The target is a cytoplasmic protein from bacteria, and the sequence shown may be only one domain of it.

Target sequence: MEKKVALFAFNGDPMCFVHVLLNALDMQTRGYNVKLVIEGSATRLIKTLAEPGAMFGELYQKVKQAGLIDAVCQACSAKMGTLQDAEAQGLPLNREMSGHPSMGHYRDEGYEIITF

The binder is a nanobody, a single antibody domain that meets its target mainly through three loops, CDR1, CDR2 and CDR3.

Starting binder sequence: QVQLQESGGGLVQAGGSLRLSCAASGRTDGIFEVAWFRQTPGKEREFVAAIYSLGGITLYADSVKGRLTISRGNAKNTVSLQMNVLKPDDTAVYYCAAVAAEDGEFVEYWGQGTQVTVSS

Structure prediction before any mutation:
């Protein structure tokens, strides 16, 4: 039985966000179907974590390479000034619910929702 | 404060092995990540491997995957980098770095480095 989890990261505090990244990788190694959704002020970190020499930048790149980032809030990225960074990184910008990703969509697809 | 001391560097022939060690001292209870970086003259410092306190998760640069292994050492507050099938391109100064959670922030600490030289 496949365990399906959608991790919604709203909090822009790097200490919180790094734990989301680590849990996404850990759950994937355990055979979970994991989807990471970057929301709220956490969308600011898309820029800072992609900068050369960034603390935890390698962790962020591994999460991206693993294909775990399923959605990035387009409205929040625009508000945080990181929309262009998300586009440059080829991140999956999502605006389906008035500019935001929809938790209901993931629930309809059978995902358990965990928010941070 | 955290202090880091690397050891185990040296001269080795291509195809050989070395084991680097990083010993942490001081206020080590907040250490969240220990990582190895390396640097050759004229180039920027390159990530090699990291080990995290959460779940023992490890990361490796693609260039070293399968040849280098990061693990916790037997001695308290040590992290090891086992380096196998060494190539001349692995010649560099290897630095240990630690990230500790202090007062709601991450603080980065660096060792002074240890030279690894791989001769053909």
């Amino acid at each position: 039985m496949e365990k399906k989890v959608a991790l919604f990261a709203f909090n822009g505090d790097p200490m919180c966000f790094v734990h989301v990244l680590l849990n996404a990788l850990d759950m994937q190694t355990r055979g979970y179907n994991v989807k990471l959704v970057i929301e709220g002020s956490a969308t600011r970190l898309i820029k800072t974590l992609a900068e050369p020499g960034a603390m935890f930048g390698e962790l962020y790149q591994k999460v991206k390479q693993a294909g775990l980032i399923d959605a990035v809030c387009q409205a929040c990225s625009a508000k945080m000034g990181t929309l262009q960074d998300a586009e440059a990184q080829g991140l999956p910008l999502n605006r389906e619910m008035s500019g935001h990703p929809s938790m209901g969509h993931y629930r309809d697809e059978g995902y358990e929702i965990i928010t941070f | 404060q955290v202090q880091l001391q690397e050891s185990g560097g040296g001269l080795v022939q291509a195809g050989g092995s070395l084991r680097l060690s990083c010993a942490a001292s001081g206020r080590t209870d907040g250490i969240f990540e220990v990582a190895w970086f390396r640097q050759t003259p004229g180039k920027e410092r390159e990530f090699v491997a990291a080990i995290y306190s959460l779940g023992g998760i490890t990361l490796y640069a693609d260039s070293v995957k399968g040849r280098l292994t990061i693990s916790r050492g037997n001695a308290k507050n040590t992290v090891s980098l086992q380096m196998n099938v060494l190539k001349p391109d692995d010649t560099a100064v290897y630095y240990c770095a630690a990230v500790a959670a202090e007062d709601g922030e991450f603080v980065e600490y660096w060792g002074q480095g240890t030279q690894v030289t791989v001769s053909s």

Residues are numbered sequentially along each chain. The site on the target combines helical residues (Pro14, Met15, Val18, His19, Leu22, Leu25, Asp26, Glu58, Leu59 and Lys62) with a loop running from Gly53 to Phe56. Much of it is greasy, with the charges of Asp26, Glu58 and Lys62 set among the nonpolar side chains. In the starting model, the binder's Phe32, Tyr52, Val99 and Phe106 all touch the target's Phe56, while its Leu59 lies beside the target's Glu58, Leu59 and Lys62. Structures and outcomes alike are computed, not measured, and any of them may be mistaken. Each candidate below is compared with the incumbent, the best design so far, which at first is the starting binder.

Q: The first candidate carries the substitution Ile57 to Asn in CDR2. In the incumbent, Ile57 rests against the target's Leu22. How does the polar replacement fare?

A: It is far inferior by the score, and the incumbent stays. The model no longer settles on a dependable placement for the binder, so there are no new contacts to read. A likely reason is that asparagine's polar amide is a poor partner for a nonpolar leucine.

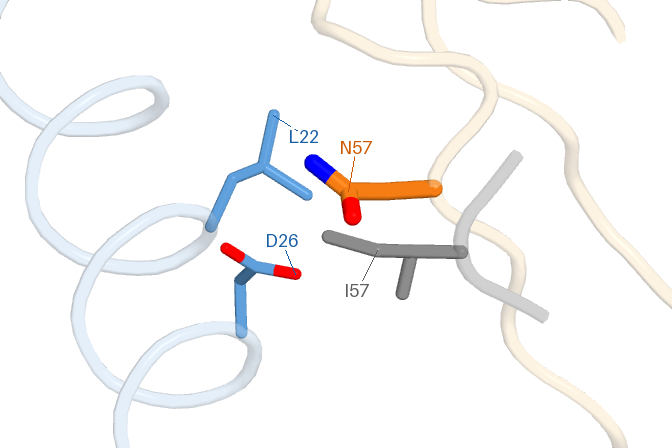
Ile57 to Asn, with the old side chain in gray, the new one in orange and the target's Leu22 and Asp26 in blue. The close-ups each come from a single predicted structure, whose polar contacts are dashed; the description keeps to bonds found in a majority of the models.

Q: In CDR1, Phe32 touches the target's Val18, His19, Leu22 and Phe56. What does the substitution Phe32 to Trp do?

A: The candidate ranks about level with the incumbent, which is kept. Trp32 gains a contact with Met15, gives up the one with Leu22, and keeps Val18, His19 and Phe56. One large aromatic has replaced another, and the exchange of neighbors probably comes out roughly even.

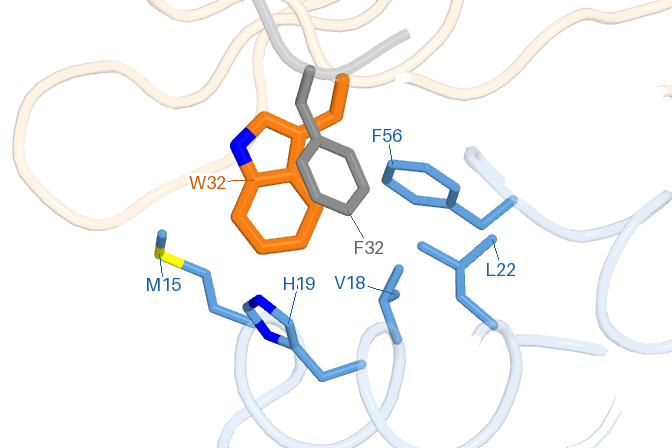
Phe32 to Trp, shown with the target's Met15, Val18, His19, Leu22 and Phe56.

Q: Tyr52, in CDR2, lies against the target's Leu22, Phe56 and Leu59. What follows from Tyr52 to Leu, which keeps a nonpolar side chain but removes the ring and its hydroxyl?

A: This candidate falls far behind in the prediction, so the incumbent is unchanged. No reliable pose emerges. Leucine is greasy enough for these neighbors, which suggests that the aromatic ring, the hydroxyl or both matter here.

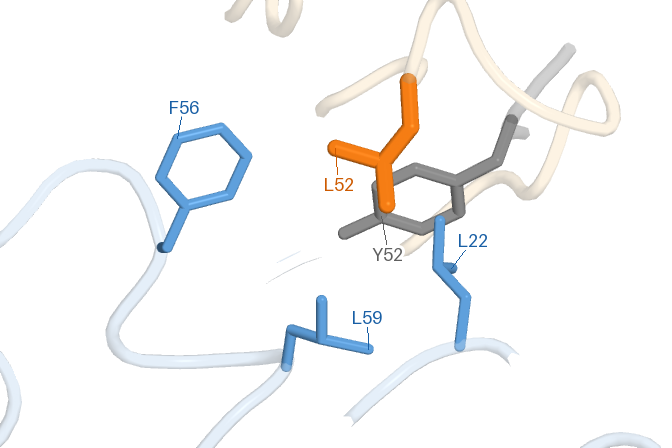
Tyr52 to Leu, shown with the target's Leu22, Phe56 and Leu59.

Q: The binder's Leu59, late in CDR2, touches the target's Glu58, Leu59 and Lys62. Does Leu59 to Phe make use of the same patch?

A: The substitution is predicted to be very harmful, and the incumbent remains. The modelled complex loses its well-defined arrangement. Phenylalanine is bulkier than leucine, and the extra size may not fit between the target's charged residues.

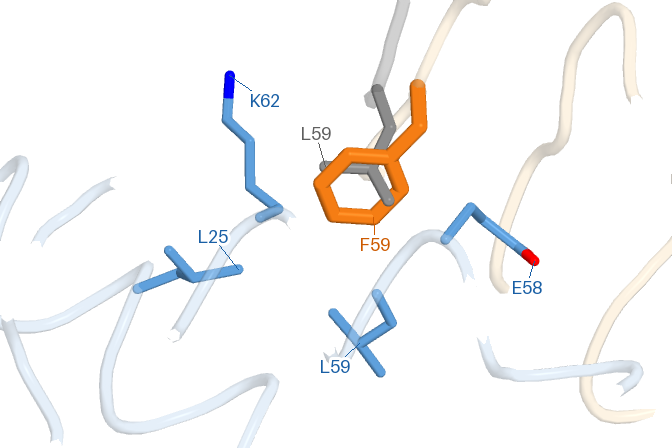
Leu59 to Phe, shown with the target's Leu25, Glu58, Leu59 and Lys62.

Q: Leu54, in CDR2, touches only the target's Leu22. What happens with Leu54 to Pro, which swaps a flexible side chain for a rigid ring?

A: It is predicted to be harmless, neither gaining nor losing noticeably, and the incumbent is retained. Pro54 still meets Leu22 and also reaches His19. Proline is nonpolar too, which probably explains why the contact survives.

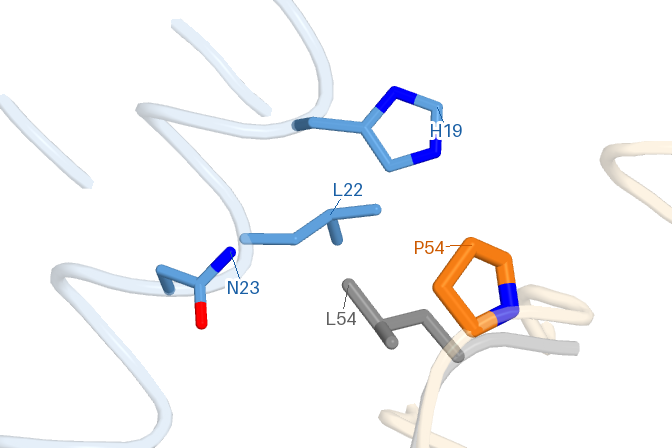
Leu54 to Pro, shown with the target's His19, Leu22 and Asn23.

Q: In CDR3, Phe106 sits among the target's Met15, Met55 and Phe56. Can a smaller nonpolar residue do its work, as in Phe106 to Val?

A: By the score the candidate is far inferior, and the incumbent holds. The binder has no trustworthy position in the new model. Valine is still greasy but much smaller, so it probably leaves part of this nonpolar surface uncovered.

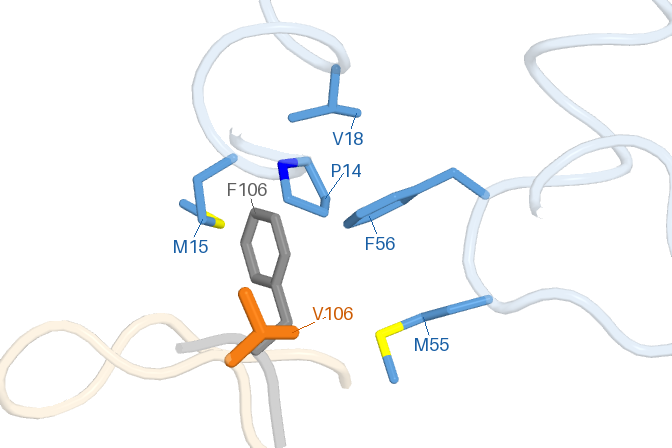
Phe106 to Val, shown with the target's Pro14, Met15, Val18, Met55 and Phe56.

Q: Back at Tyr52, which touches the target's Leu22, Phe56 and Leu59, what does a long, positively charged side chain do, as in Tyr52 to Lys?

A: It greatly underperforms in silico, leaving the incumbent in place. The prediction gives no firm pose. Lysine brings a charge to three nonpolar neighbors and has no ring to lay against them, a likely double cost.

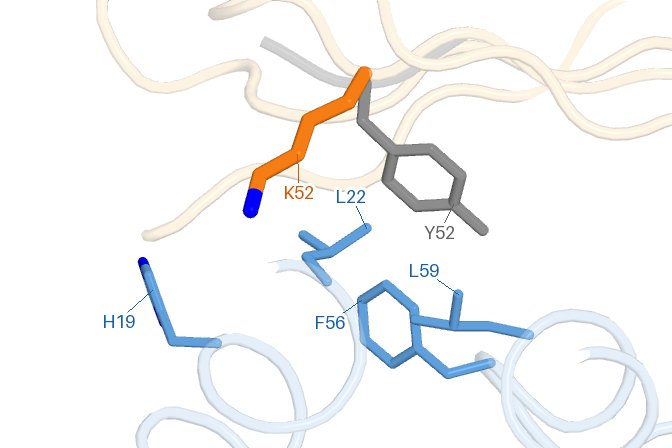
Tyr52 to Lys, with the variant laid onto the earlier design's pose, near the target's His19, Leu22, Phe56 and Leu59.

Q: Glu108, near the end of CDR3, touches the target's Met55. How does the charge reversal Glu108 to Arg rank?

A: It comes out ahead in the prediction and becomes the new incumbent. Arg108 still touches Met55, and no other change in contact is seen, so the contacts alone do not explain the gain. Removing a negative charge from a site that includes the target's Glu58 may help, but that is only an inference.

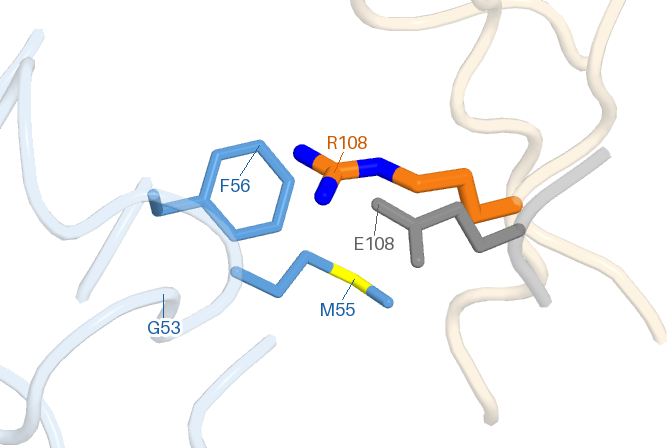
Glu108 to Arg, shown with the target's Gly53, Met55 and Phe56.

Q: With Arg108 in place, Ile57 touches the target's Asp26 as well as Leu22. What does the substitution Ile57 to Ser cost or gain?

A: The candidate and the incumbent rank about the same, so the incumbent stays. Ser57 makes no steady contact with the target, yet the prediction hardly moves. Serine is polar like asparagine but smaller, and may simply stay out of the way.

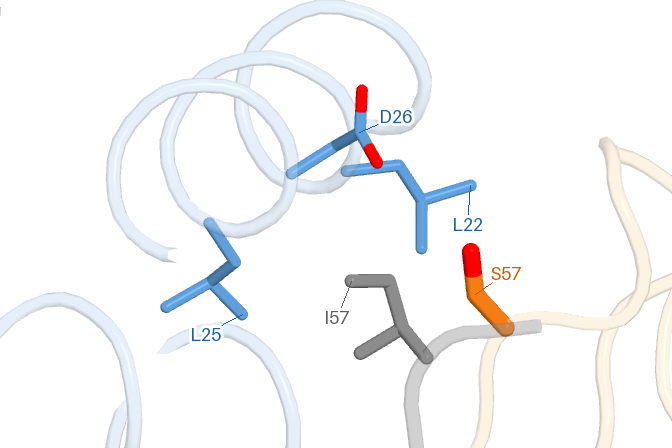
Ile57 to Ser, shown with the target's Leu22, Leu25 and Asp26.

Q: Gly104, in CDR3, only grazes the target's Met15. Does adding a small polar side chain, Gly104 to Ser, change that?

A: There is no real difference by the score, and the incumbent is kept. Ser104 makes the same marginal contact with Met15. A short side chain at the edge of the interface probably has little to act on.

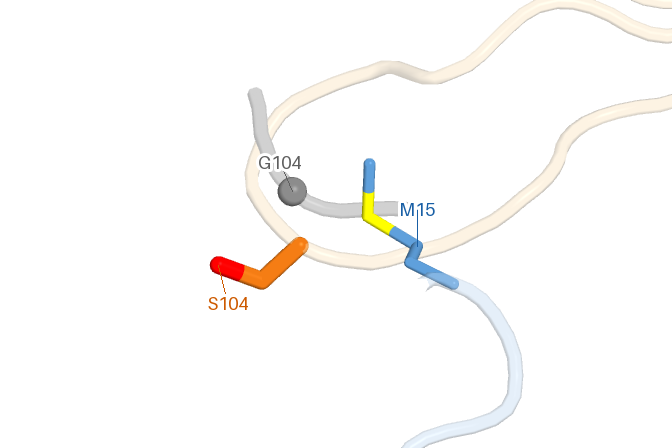
Gly104 to Ser, shown with the target's Met15.

Q: The binder's Leu59 still touches the target's Glu58, Leu59 and Lys62. Here the substitution is Leu59 to Asn, close to leucine in size but polar. Where does it rank?

A: It ranks higher than the incumbent and replaces it. The side chain of Asn59 forms a hydrogen bond to the backbone of Glu58 and still touches Lys62, while the contact with the target's Leu59 goes. A polar side chain probably suits this mostly charged patch better than a greasy one.

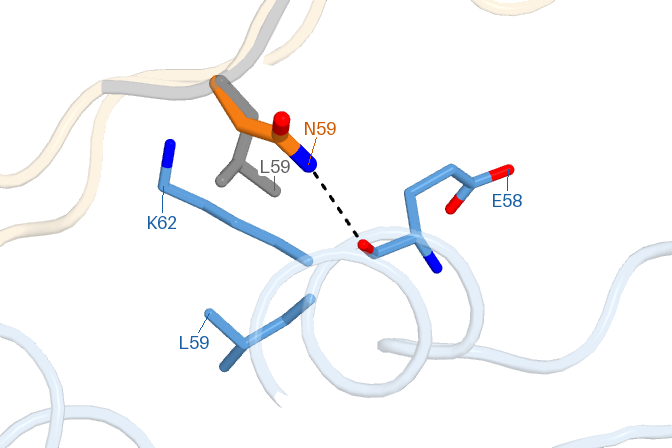
Leu59 to Asn, shown with the target's Glu58, Leu59 and Lys62.

Q: Phe106 now touches the target's Met15, Val18, Met55 and Phe56. What does enlarging it do, in Phe106 to Trp?

A: The candidate merely matches the incumbent in silico, so nothing is carried forward. Trp106 keeps all four contacts, adds Pro14 and His19, and forms a side-chain hydrogen bond to the backbone of Pro14. Elsewhere, the binder's Tyr52 loses its contact with Phe56, which may offset the gains.

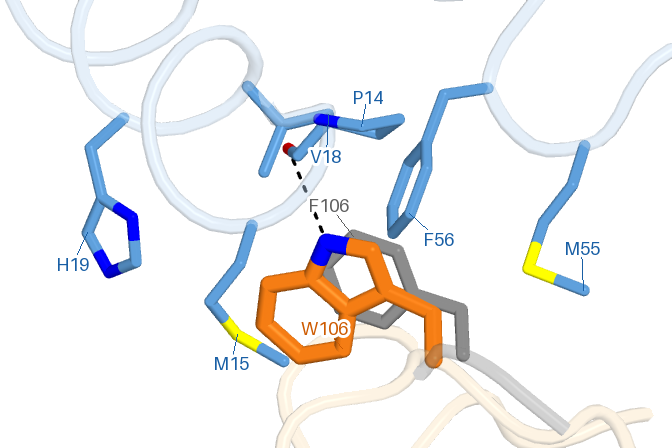
Phe106 to Trp, shown with the target's Pro14, Met15, Val18, His19, Met55 and Phe56.

Q: Tyr52 continues to touch the target's Leu22, Phe56 and Leu59. Can an uncharged polar side chain replace it, as in Tyr52 to Gln?

A: The prediction puts this candidate far behind, and the incumbent stands. The model cannot place the binder with any assurance. Glutamine can form hydrogen bonds but lacks an aromatic ring, and its amide is probably ill matched to these nonpolar neighbors.

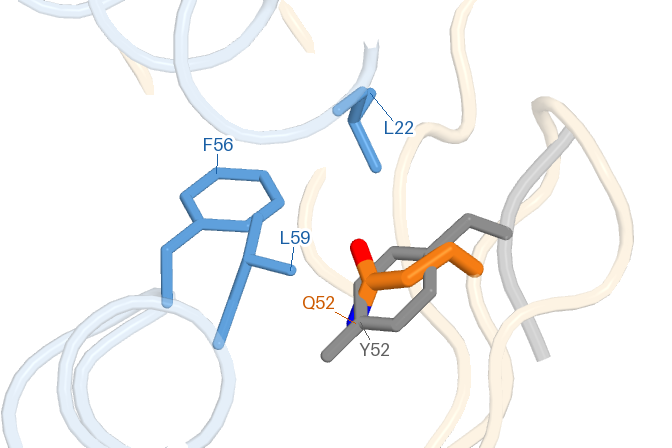
Tyr52 to Gln, shown with the target's Leu22, Phe56 and Leu59.

Q: Val99, in CDR3, nestles against the target's Met55 and Phe56. What is the effect of Val99 to Lys?

A: It is predicted to be severely harmful, so the incumbent is unchanged. The interface is no longer modelled clearly. The likely problem is a positive charge put where a small greasy side chain had met two nonpolar residues.

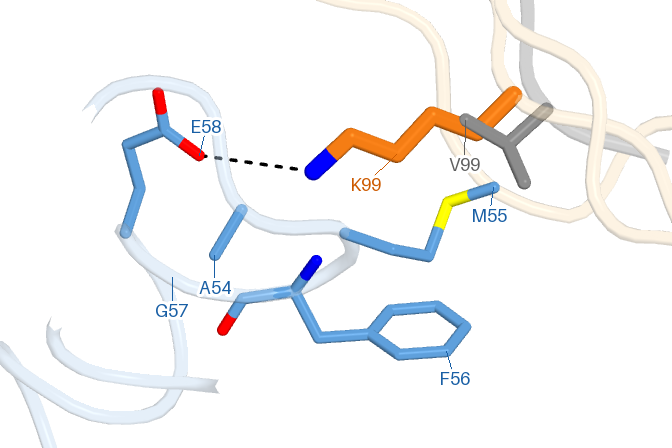
Val99 to Lys, shown with the target's Ala54, Met55, Phe56, Gly57 and Glu58.

Q: Phe32 to Trp returns, now on an incumbent that carries Arg108 and Asn59. Phe32 touches the same four target residues as before: Val18, His19, Leu22 and Phe56. Is the result the same?

A: This time the candidate is superior by the score and becomes the incumbent. Trp32 makes the same exchange as before, Met15 for Leu22. The binder's Glu33 also ends up near the target's Glu58, a pairing of like charges that should not help. The contacts do not show why the substitution fares better here, though the changed surroundings presumably matter.

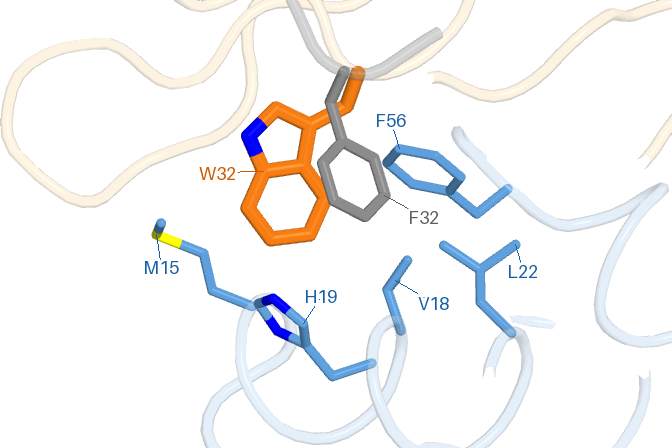
Phe32 to Trp on the later design, shown with the target's Met15, Val18, His19, Leu22 and Phe56.

Q: Gly55, in CDR2, makes only slight contact with the target's Asp26. What does one added methyl group do, in Gly55 to Ala?

A: It is predicted to be neutral, and the incumbent remains. Ala55 makes a fuller contact with Asp26. A nonpolar methyl beside a charged residue probably offers little, so more contact need not mean a better rank.

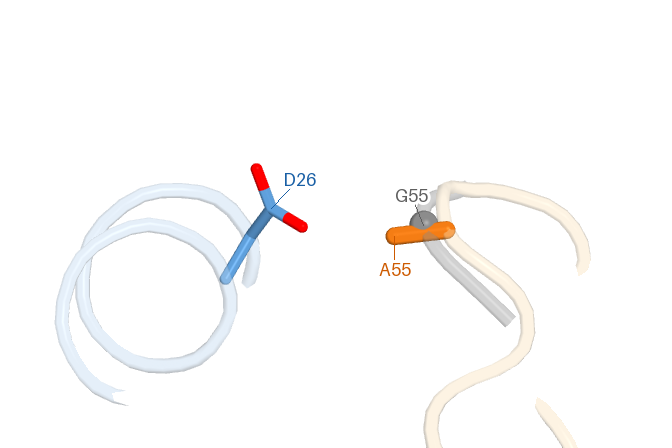
Gly55 to Ala, shown with the target's Asp26.

Q: Arg108 now touches the target's Met55, and its side chain forms a hydrogen bond to the backbone of Gly53. What happens when an aromatic takes its place, Arg108 to Tyr?

A: The candidate ranks far lower, and the incumbent is kept. Tyr108 still touches Met55, but the hydrogen bond to Gly53 is gone, as is the positive charge. Either loss, or both, may lie behind the drop.

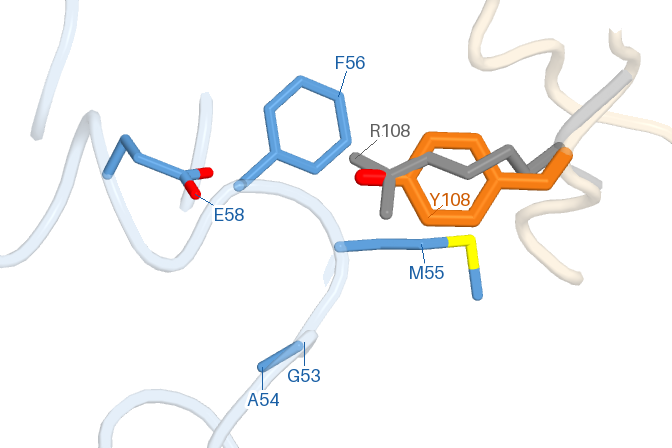
Arg108 to Tyr, shown with the target's Gly53, Ala54, Met55, Phe56 and Glu58.

Q: Ile57 now touches the target's Leu22, Leu25 and Asp26. What does a negative charge do there, in Ile57 to Asp?

A: It is much inferior by the score, so the incumbent holds. Asp57 keeps only a faint contact with Leu22. Repulsion from the target's Asp26, which carries the same charge, is a plausible cause.

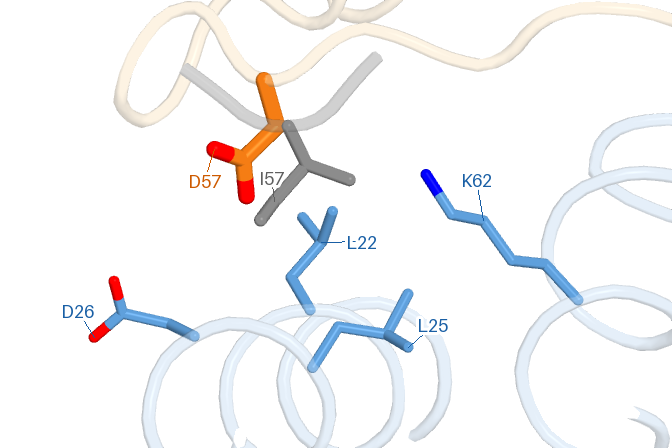
Ile57 to Asp, shown with the target's Leu22, Leu25, Asp26 and Lys62.

Q: Tyr52 to Phe is the most conservative substitution at this position, since it keeps the ring that meets the target's Leu22, Phe56 and Leu59 and removes only the hydroxyl. Is the ring enough?

A: Apparently not, since the candidate underperforms the incumbent by a wide margin in silico. Phe52 touches the same three residues, so the contacts do not account for the fall. The hydroxyl evidently matters to the prediction, but its role is not visible here.

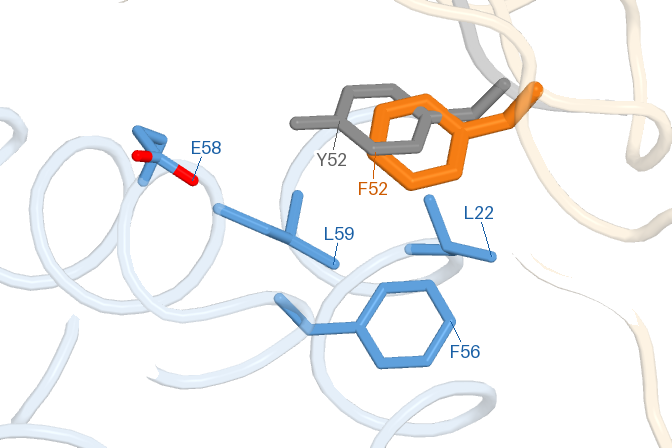
Tyr52 to Phe, shown with the target's Leu22, Phe56, Glu58 and Leu59.

The overall best is therefore the incumbent that carries Glu108 to Arg, Leu59 to Asn and Phe32 to Trp. It is predicted to be far better than the starting binder.

Final binder sequence: QVQLQESGGGLVQAGGSLRLSCAASGRTDGIWEVAWFRQTPGKEREFVAAIYSLGGITNYADSVKGRLTISRGNAKNTVSLQMNVLKPDDTAVYYCAAVAAEDGEFVRYWGQGTQVTVSS

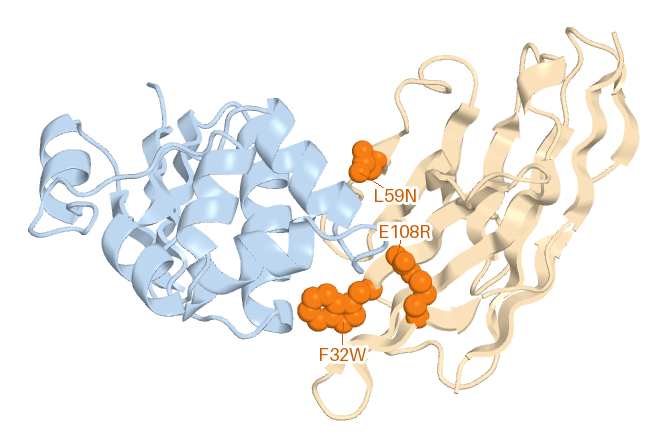
The whole final complex, with the target in pale blue, the binder in pale orange and the side chains that differ from the start as orange spheres.

What does this target want from a binder? The predictions favor a greasy, largely aromatic center with polar groups placed toward its edges. Position 52 is the strictest: tyrosine is favored over leucine, lysine, glutamine and even phenylalanine, so both ring and hydroxyl seem worth keeping. Position 106 needs a large aromatic to cover the target's Met15, Met55 and Phe56; phenylalanine and tryptophan rank alike, while valine is too small. Position 99 favors a small nonpolar residue over lysine. At position 32 either aromatic serves, and tryptophan gains only alongside Arg108 and Asn59, so its benefit seems to depend on context.

Near the charged residues the needs differ. Position 59 favors asparagine, which can bond to the backbone of Glu58, over leucine, and leucine over bulky phenylalanine. Position 108 favors arginine over both glutamate and tyrosine. Position 57 accepts isoleucine or serine, but asparagine and aspartate are best avoided, the latter probably because Asp26 is close. Positions 54, 55 and 104 tolerate the small changes tried and offer no predicted gain. Above all, the predictions warn against placing a charge on the nonpolar center, and against judging a substitution by its number of contacts alone.